User: The target is a multimodular transpeptidase-transglycosylase from Vibrio.

Target sequence: MPEQAAWLATYAMKMVVNEGSGRYLKANYSPYALAGKTGTSNDGRDSWFVGVDGREVVTLWVGRDDNKAAHLTGSSGALRVYADYLGKREPEVLSLPWPKGIRTLGYRQNSDGSLSIDCSSQYKLPVWDDSGELLKRCEEQAKPWFKKIFTLVSP

Starting minibinder: MSKEEKEFLKKFYESVLKKDGEVEVRFTFGNERYLMIVIRSKDPKEKLELMFEQMKILKEFISSLK

Backbone model:
């Protein structure tokens, strides 16, 4: 797996913890930049969570004592067990080096759900821009028209 | 341990033994029927690959329960 793909996948899993179904962890553990993924079985029988910090990968599964539907979600079952575990063992910060070609650029969501680069957007995402073409486009769009005209007429 | 739990652990150990890095595995079964597996690694790429592999193995384990 390319380093850029691994970094982006880790970023997405950090968003699960900070913004998504794993946000239960945010109140107590946000400085550690945790990554993870929640899950439930289709009928609520099982709850699972995989959590990552700077030290460990922890995989958790929780079910009911009577092996019946538990009506659990990842955020109400296995995630709670992970949070209790972290309370007894201080986590380490999950830090990944910033790889070449990953840039933070503005984006918008199109009507079909796809994403487009929108350099004026306040909503930013890391993107894999290996050639720097996307960054160049954003820098050209940011130039005032008078600076662009000045450049064209200068020696 | 149940037969399903033994088979799950066997598959898990087989997948982990292929790693060259330092790995620590803990198993905990509690009153709430939970399993906790802890793998220590300092390599962020290795941890990500382990996370996806463990998610796959765990989904198979859950499917084996009735």
């Amino acid at each position: 797996m390319p380093e850029q793909a691994a970094w982006l996948a880790t970023y997405a899993m950090k968003m699960v913890v900070n913004e998504g179904s794993g946000r239960y962890l945010k109140a107590n553990y946000s400085p550690y930049a945790l990554a993870g993924k929640t899950g439930t079985s289709n009928d609520g029988r099982d709850s699972w969570f995989v959590g990552v910090d700077g030290r460990e990968v922890v995989t958790l599964w929780v079910g009911r004592d009577d092996n019946k539907a538990a009506h659990l979600t990842g955020s109400s079952g296995a995630l709670r067990v992970y949070a209790d575990y972290l309370g007894k063992r201080e986590p380490e910060v999950l830090s990944l080096p910033w790889p070449k070609g990953i840039r933070t650029l503005g984006y918008r969501q199109n009507s079909d759900g796809s994403l487009s680069i929108d350099c004026s957007s306040q909503y930013k995402l890391p993107v894999w821009d290996d050639s720097g073409e996307l960054l160049k486009r954003c820098e050209e769009q940011a130039k005032p028209w008078f600076k662009k005209i000045f450049t064209l007429v200068s020696p | 341990m149940s037969k399903e739990e033994k088979e799950f652990l066997k598959k898990f150990y087989e997948s982990v033994l292929k790693k060259d890095g330092e790995v620590e595995v803990r198993f905990t079964f509690g009153n709430e029927r939970y399993l906790m597996i802890v793998i220590r690694s300092k390599d962020p790429k290795e941890k990500l690959e382990l996370m996806f592999e463990q998610m796959k193995i765990l989904k198979e384990f859950i499917s084996s329960l009735k």

Model: All structures and outcomes here are computed predictions, plausible but untested by experiment.

User: What does Glu49→Asp do in the binder's second helix?

Model: The modelled interaction stays about the same, so the starting design stands. Either acidic side chain only grazes target Met1, and binder Lys45 loses its contacts with that residue at no evident cost.

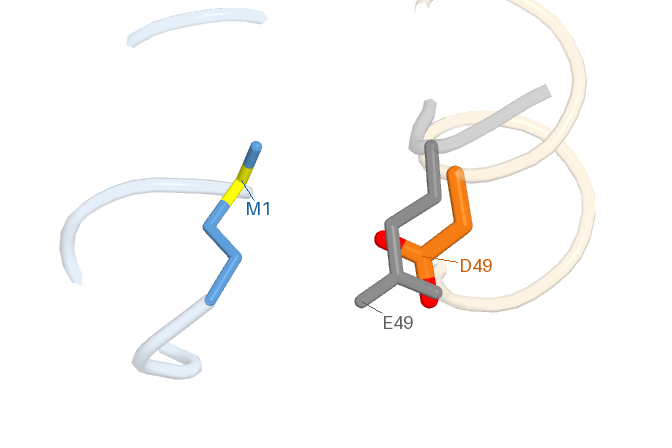
Glu49→Asp beside target Met1, with the old side chain gray, the new one orange and the target blue. These views use one predicted model apiece and draw its polar contacts as dashes; the description keeps to bonds found in a majority of the models.

User: And Leu35→Met, in the second strand?

Model: Predicted strength hardly changes, and Leu35 stays. Both residues hydrogen-bond to target Trp61 backbone to backbone. Methionine adds packing against that tryptophan, without apparent benefit.

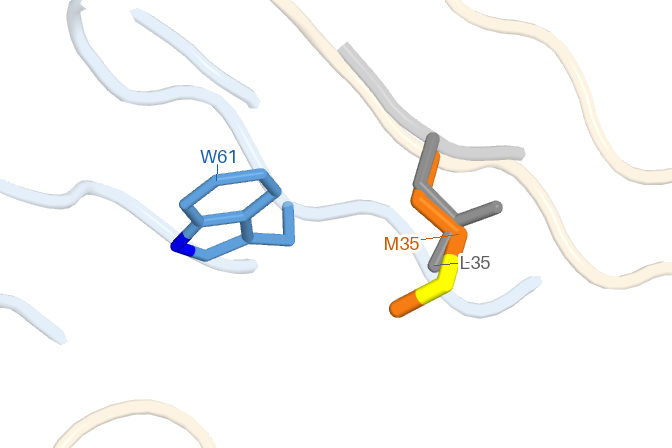
Leu35→Met with target Trp61.

User: What about Lys47→Leu, in the second helix?

Model: The modelled interaction gets stronger, making this the best design so far. Lysine lies against target Val52, Glu56 and Val57, while leucine covers the stretch from Gly54 to Val57. Binder Leu48 also gains contact with target Thr10 and Leu96. A compact hydrophobic side chain probably fits here better than a long, charged one.

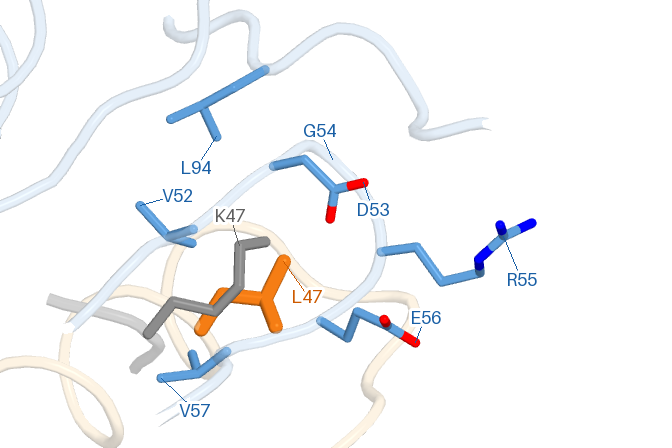
Lys47→Leu with target residues Val52 through Val57 and Leu94.

User: Building on that, what do Phe12→Gln, Phe52→Val and Leu65→Asp do together?

Model: They leave the modelled interaction about level and are dropped. Binder position 12 loses target Thr59, and the smaller Val52 keeps target Met1 but not Ala9 or Met13. The new Asp65 meets target Thr40. Either the losses matter little or gains offset them.

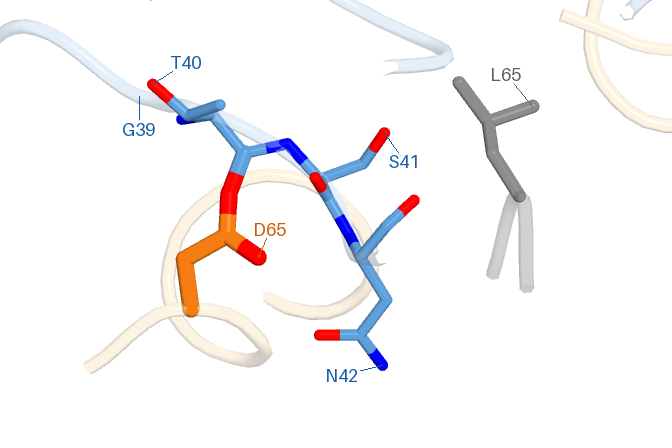
Leu65→Asp near target Gly39 through Asn42, with the old binder laid onto the new pose.

User: And Leu65→Val alone?

Model: There is no real change in predicted binding, so leucine remains. At this end of the second helix, leucine merely brushes target Arg45 and Asp46, and valine brushes only Asp46.

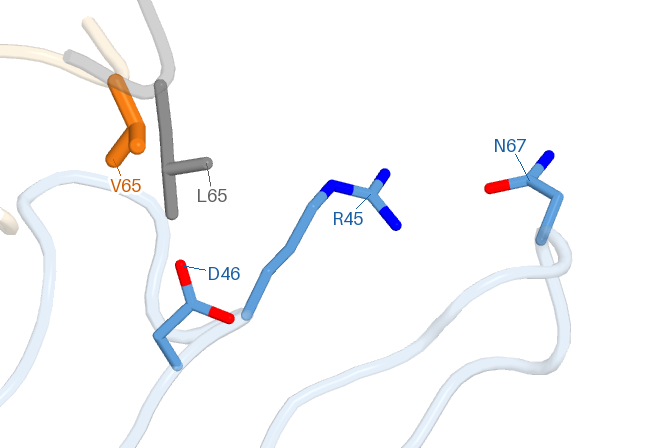
Leu65→Val with target Arg45, Asp46 and Asn67.

User: How does a variant with Arg40→Leu, Ser41→Thr and Pro44→Gly fare?

Model: The modelled interaction gets much weaker, and the variant, which cannot be placed reliably on the target, is discarded. Beforehand, binder Arg40 forms a salt bridge with target Glu56, and binder Ser41 bonds to the backbone of target Arg55. Removing the charge or loosening the helix start with glycine could be responsible, but the effects cannot be separated.

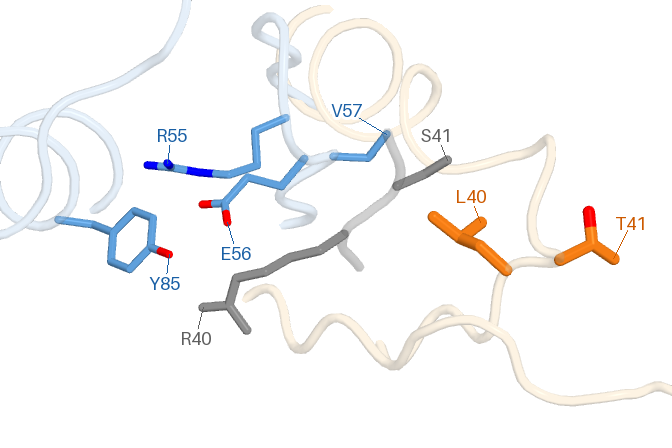
Arg40→Leu and Ser41→Thr, laid onto the earlier design's pose, with target Arg55, Glu56, Val57 and Tyr85.

User: What happens with Tyr34→Trp, in the second strand?

Model: Predicted strength holds steady, and tyrosine is retained. Both rings rest on target Val62 and Val81, so the larger one finds no new partner.

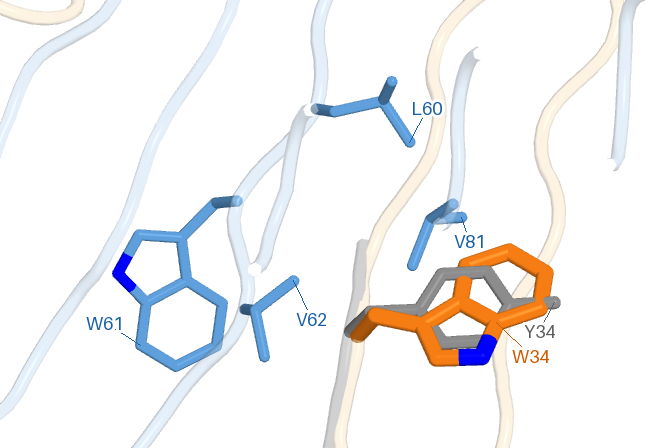
Tyr34→Trp with target Leu60, Trp61, Val62 and Val81.

User: And Ile39→Ser, further along that strand?

Model: This makes the modelled interaction much stronger and becomes the best design so far. The local contact doesn't explain it, since both residues make the same backbone hydrogen bond with target Val57. Elsewhere, binder Tyr13 gains packing against target Val81 and Asp84 and a hydrogen bond to the Val81 backbone, while binder Tyr34 leaves Val81. The smaller side chain may let the first helix settle differently.

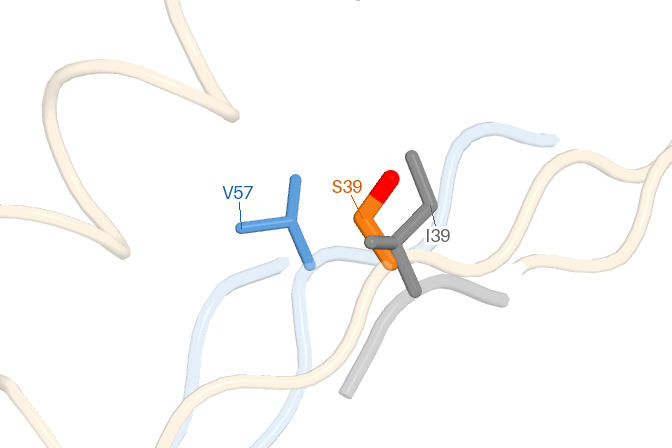
Ile39→Ser with target Val57.

User: What comes of Asn31→Gly, Ser39→Val and Pro44→Ile?

Model: The modelled interaction weakens, so none is kept. The edited positions still contact target Asp65, Val57 and Leu96, respectively, but binder Tyr13 loses its hold on target Val81 and Asp84. That fits the idea that a branched residue at binder position 39 disfavors this arrangement, though the other edits may contribute.

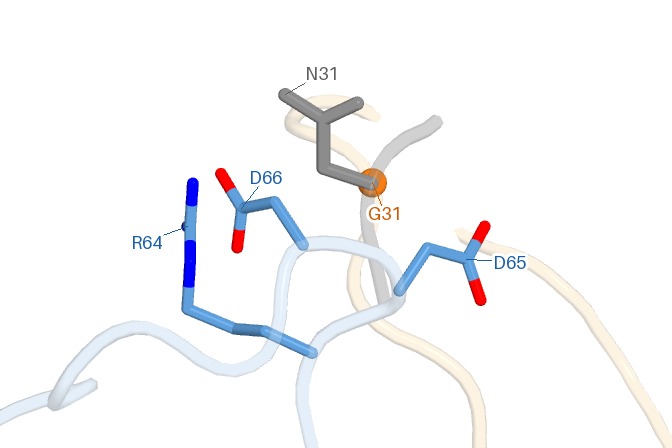
Asn31→Gly with target Arg64, Asp65 and Asp66.

User: How about Lys45→Asn, Leu47→Trp and Gln54→Leu, all in the second helix?

Model: Predicted binding is far weaker, with no trustworthy bound arrangement, and the edits are dropped. Binder Gln54 normally hydrogen-bonds to target Val57 and Thr59, which a leucine side chain cannot do. Tryptophan may also crowd the space binder Leu47 fills, and binder Lys45's contact with target Glu3 may go. No single edit can be blamed.

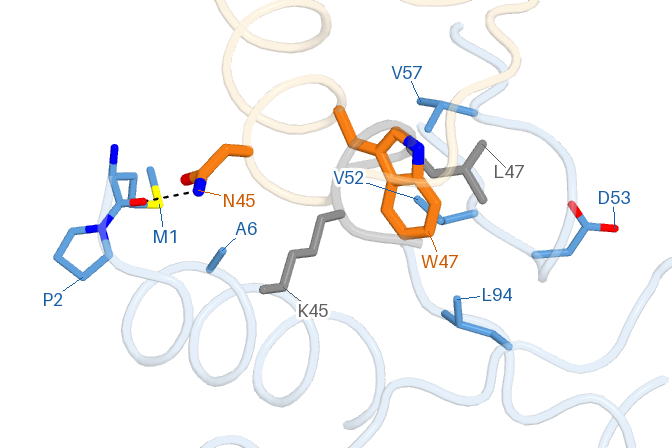
Leu47→Trp and Lys45→Asn with target residues including Met1, Ala6, Val52 and Val57.

User: What does Pro44→Asn do?

Model: The modelled interaction is essentially unchanged, so proline stays. Asparagine trades contact with target Leu96 for Leu94 and Ser95, and hydrogen-bonds to the target backbone at Gly54 and Ser95. Those bonds may only repay the cost of displacing water.

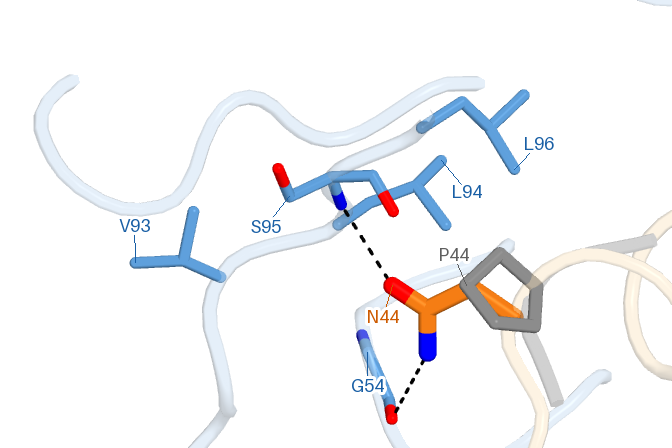
Pro44→Asn with target Gly54 and Val93 through Leu96.

User: And Glu32→Tyr, Met51→Gln and Lys66→Arg together?

Model: The modelled interaction strengthens, and all three enter the best design so far. In the strand, Tyr32 lies against target Val62 and Arg64, where glutamate made only glancing contact. In the helix, Gln51 keeps target Met13 and Val57 but loses Val52. At the binder's tip, lysine had no steady partner, whereas Arg66 forms a salt bridge with target Asp46 and a hydrogen bond with Asn67, despite lying against the target's positive Arg45. The new packing and pairing plausibly help, but no edit is tested alone.

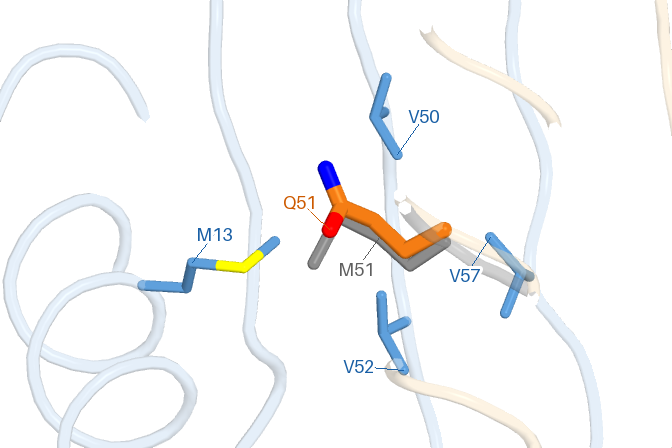
Met51→Gln with target Met13, Val50, Val52 and Val57.

User: What about Pro44→Ala?

Model: It makes little difference to predicted strength and is not adopted. Alanine touches target Leu96 as proline does, suggesting the ring is dispensable.

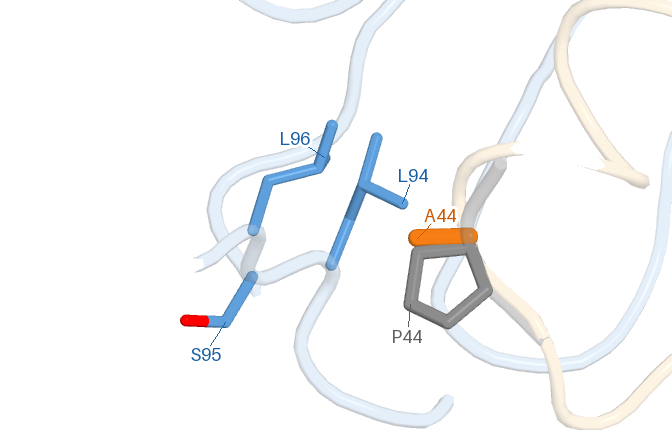
Pro44→Ala with target Leu94, Ser95 and Leu96.

User: How do Ile37→Arg, Lys45→Phe and Leu58→Gln fare?

Model: They weaken the modelled interaction and are set aside. Binder Arg37 keeps the backbone bond to target Thr59 but loses isoleucine's packing there. Binder Gln58 retains target Trp48 while losing Thr59 and Trp61, and binder Gln54 loses its bonds to the target backbone. Polar side chains probably disrupt this largely hydrophobic patch, and the new Phe45's contacts with target Glu3, Leu96 and Pro97 don't compensate.

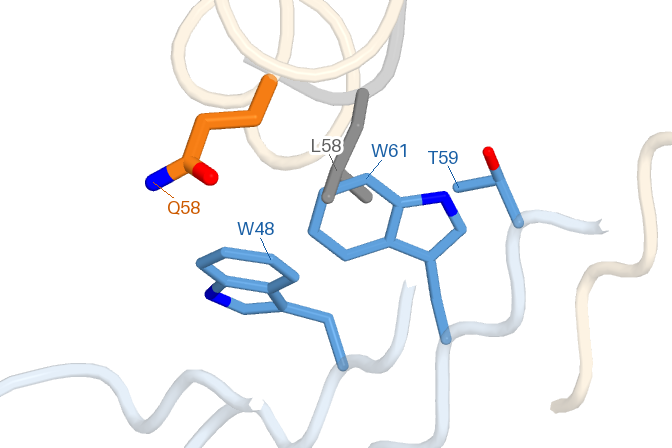
Leu58→Gln with target Trp48, Thr59 and Trp61.

User: What about Asn31→Lys, Pro44→Ala and Leu50→Lys?

Model: Predicted binding stays level, so these are not carried forward. Lys31, in a binder loop, keeps the backbone bond to target Asp65 but sits near the target's like-charged Arg64. Alanine again meets target Leu96, and binder position 50 gives up only a faint contact with target Val57.

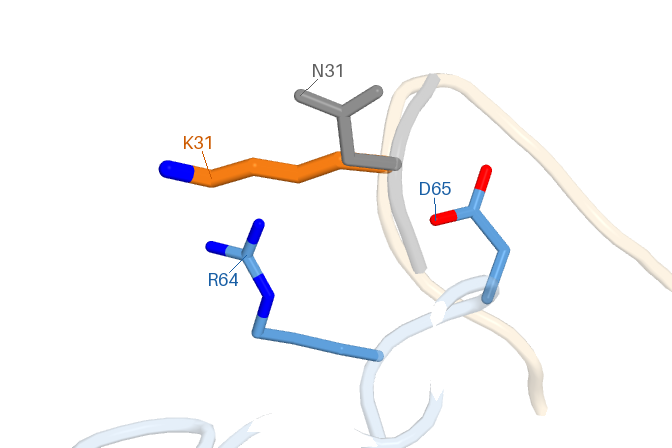
Asn31→Lys with target Arg64 and Asp65.

User: And Glu49→Gln?

Model: The modelled interaction is about as strong as before, and glutamate stays. Its slight contact with target Met1 disappears. As with aspartate, the result suggests this position contributes little.

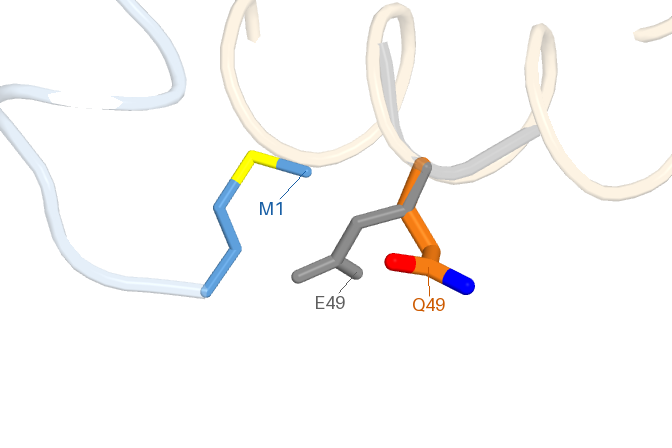
Glu49→Gln with target Met1.

User: What happens with Asn31→Arg, Gln54→Leu and Leu58→Ala?

Model: The modelled interaction gets weaker, and the variant is rejected. Binder Arg31 gains salt bridges to target Asp65 and Asp66, though close to the target's Arg64. Binder Leu54 still touches target Val57 and Thr59 but lacks glutamine's hydrogen bonds, and binder Ala58 no longer reaches target Trp48 or Trp61. The helix losses probably outweigh any gain in the loop.

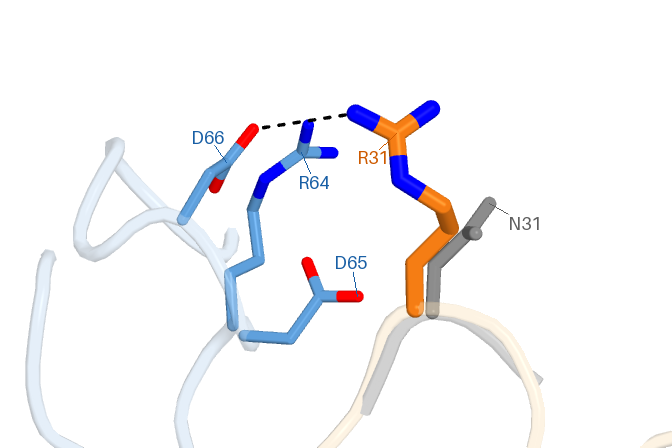
Asn31→Arg with target Arg64, Asp65 and Asp66.

User: Which design is best overall?

Model: The one carrying Glu32→Tyr, Ile39→Ser, Lys47→Leu, Met51→Gln and Lys66→Arg. Its interface is confidently predicted, and its modelled interaction is much stronger than the starting design's.

Final sequence: MSKEEKEFLKKFYESVLKKDGEVEVRFTFGNYRYLMIVSRSKDPKELLELQFEQMKILKEFISSLR

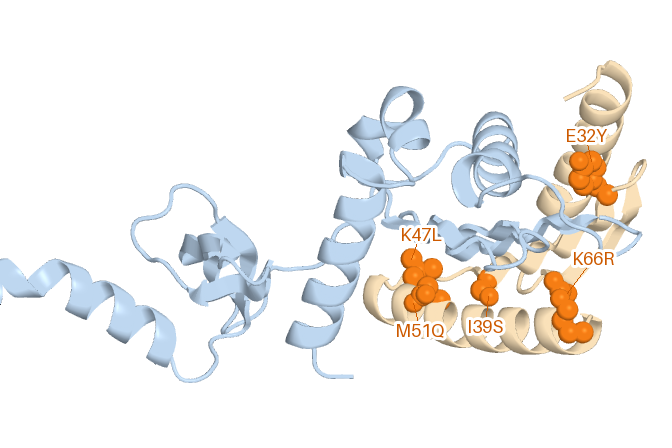
The final complex, with the target pale blue, the binder pale orange and side chains that differ from the start as orange spheres.

User: What does this target want from a binder?

Model: The predictions favor a strand and its flanking loops, binder positions 31 to 41, pairing backbone to backbone with target Arg55 through Asp65. Along it, they favor aromatic residues at 32 and 34 against target Val62, isoleucine at 37 against target Thr59, and arginine at 40 opposite target Glu56. The clearest single preferences are a small serine at binder position 39, accompanied by binder Tyr13 reaching target Val81 and Asp84, and leucine at 47.

On evidence from combined edits, they also favor a hydrogen-bonding glutamine at binder position 54, a hydrophobic leucine at 58 against target Trp48 and Trp61, and arginine at 66 beside target Asp46. They argue against branched residues at binder position 39 and, less certainly, a bulky ring at 47, leucine at 40 or 54, arginine at 37, and small or polar residues at 58. Extra polar contacts at binder positions 31 and 44 bring no predicted gain in these variants.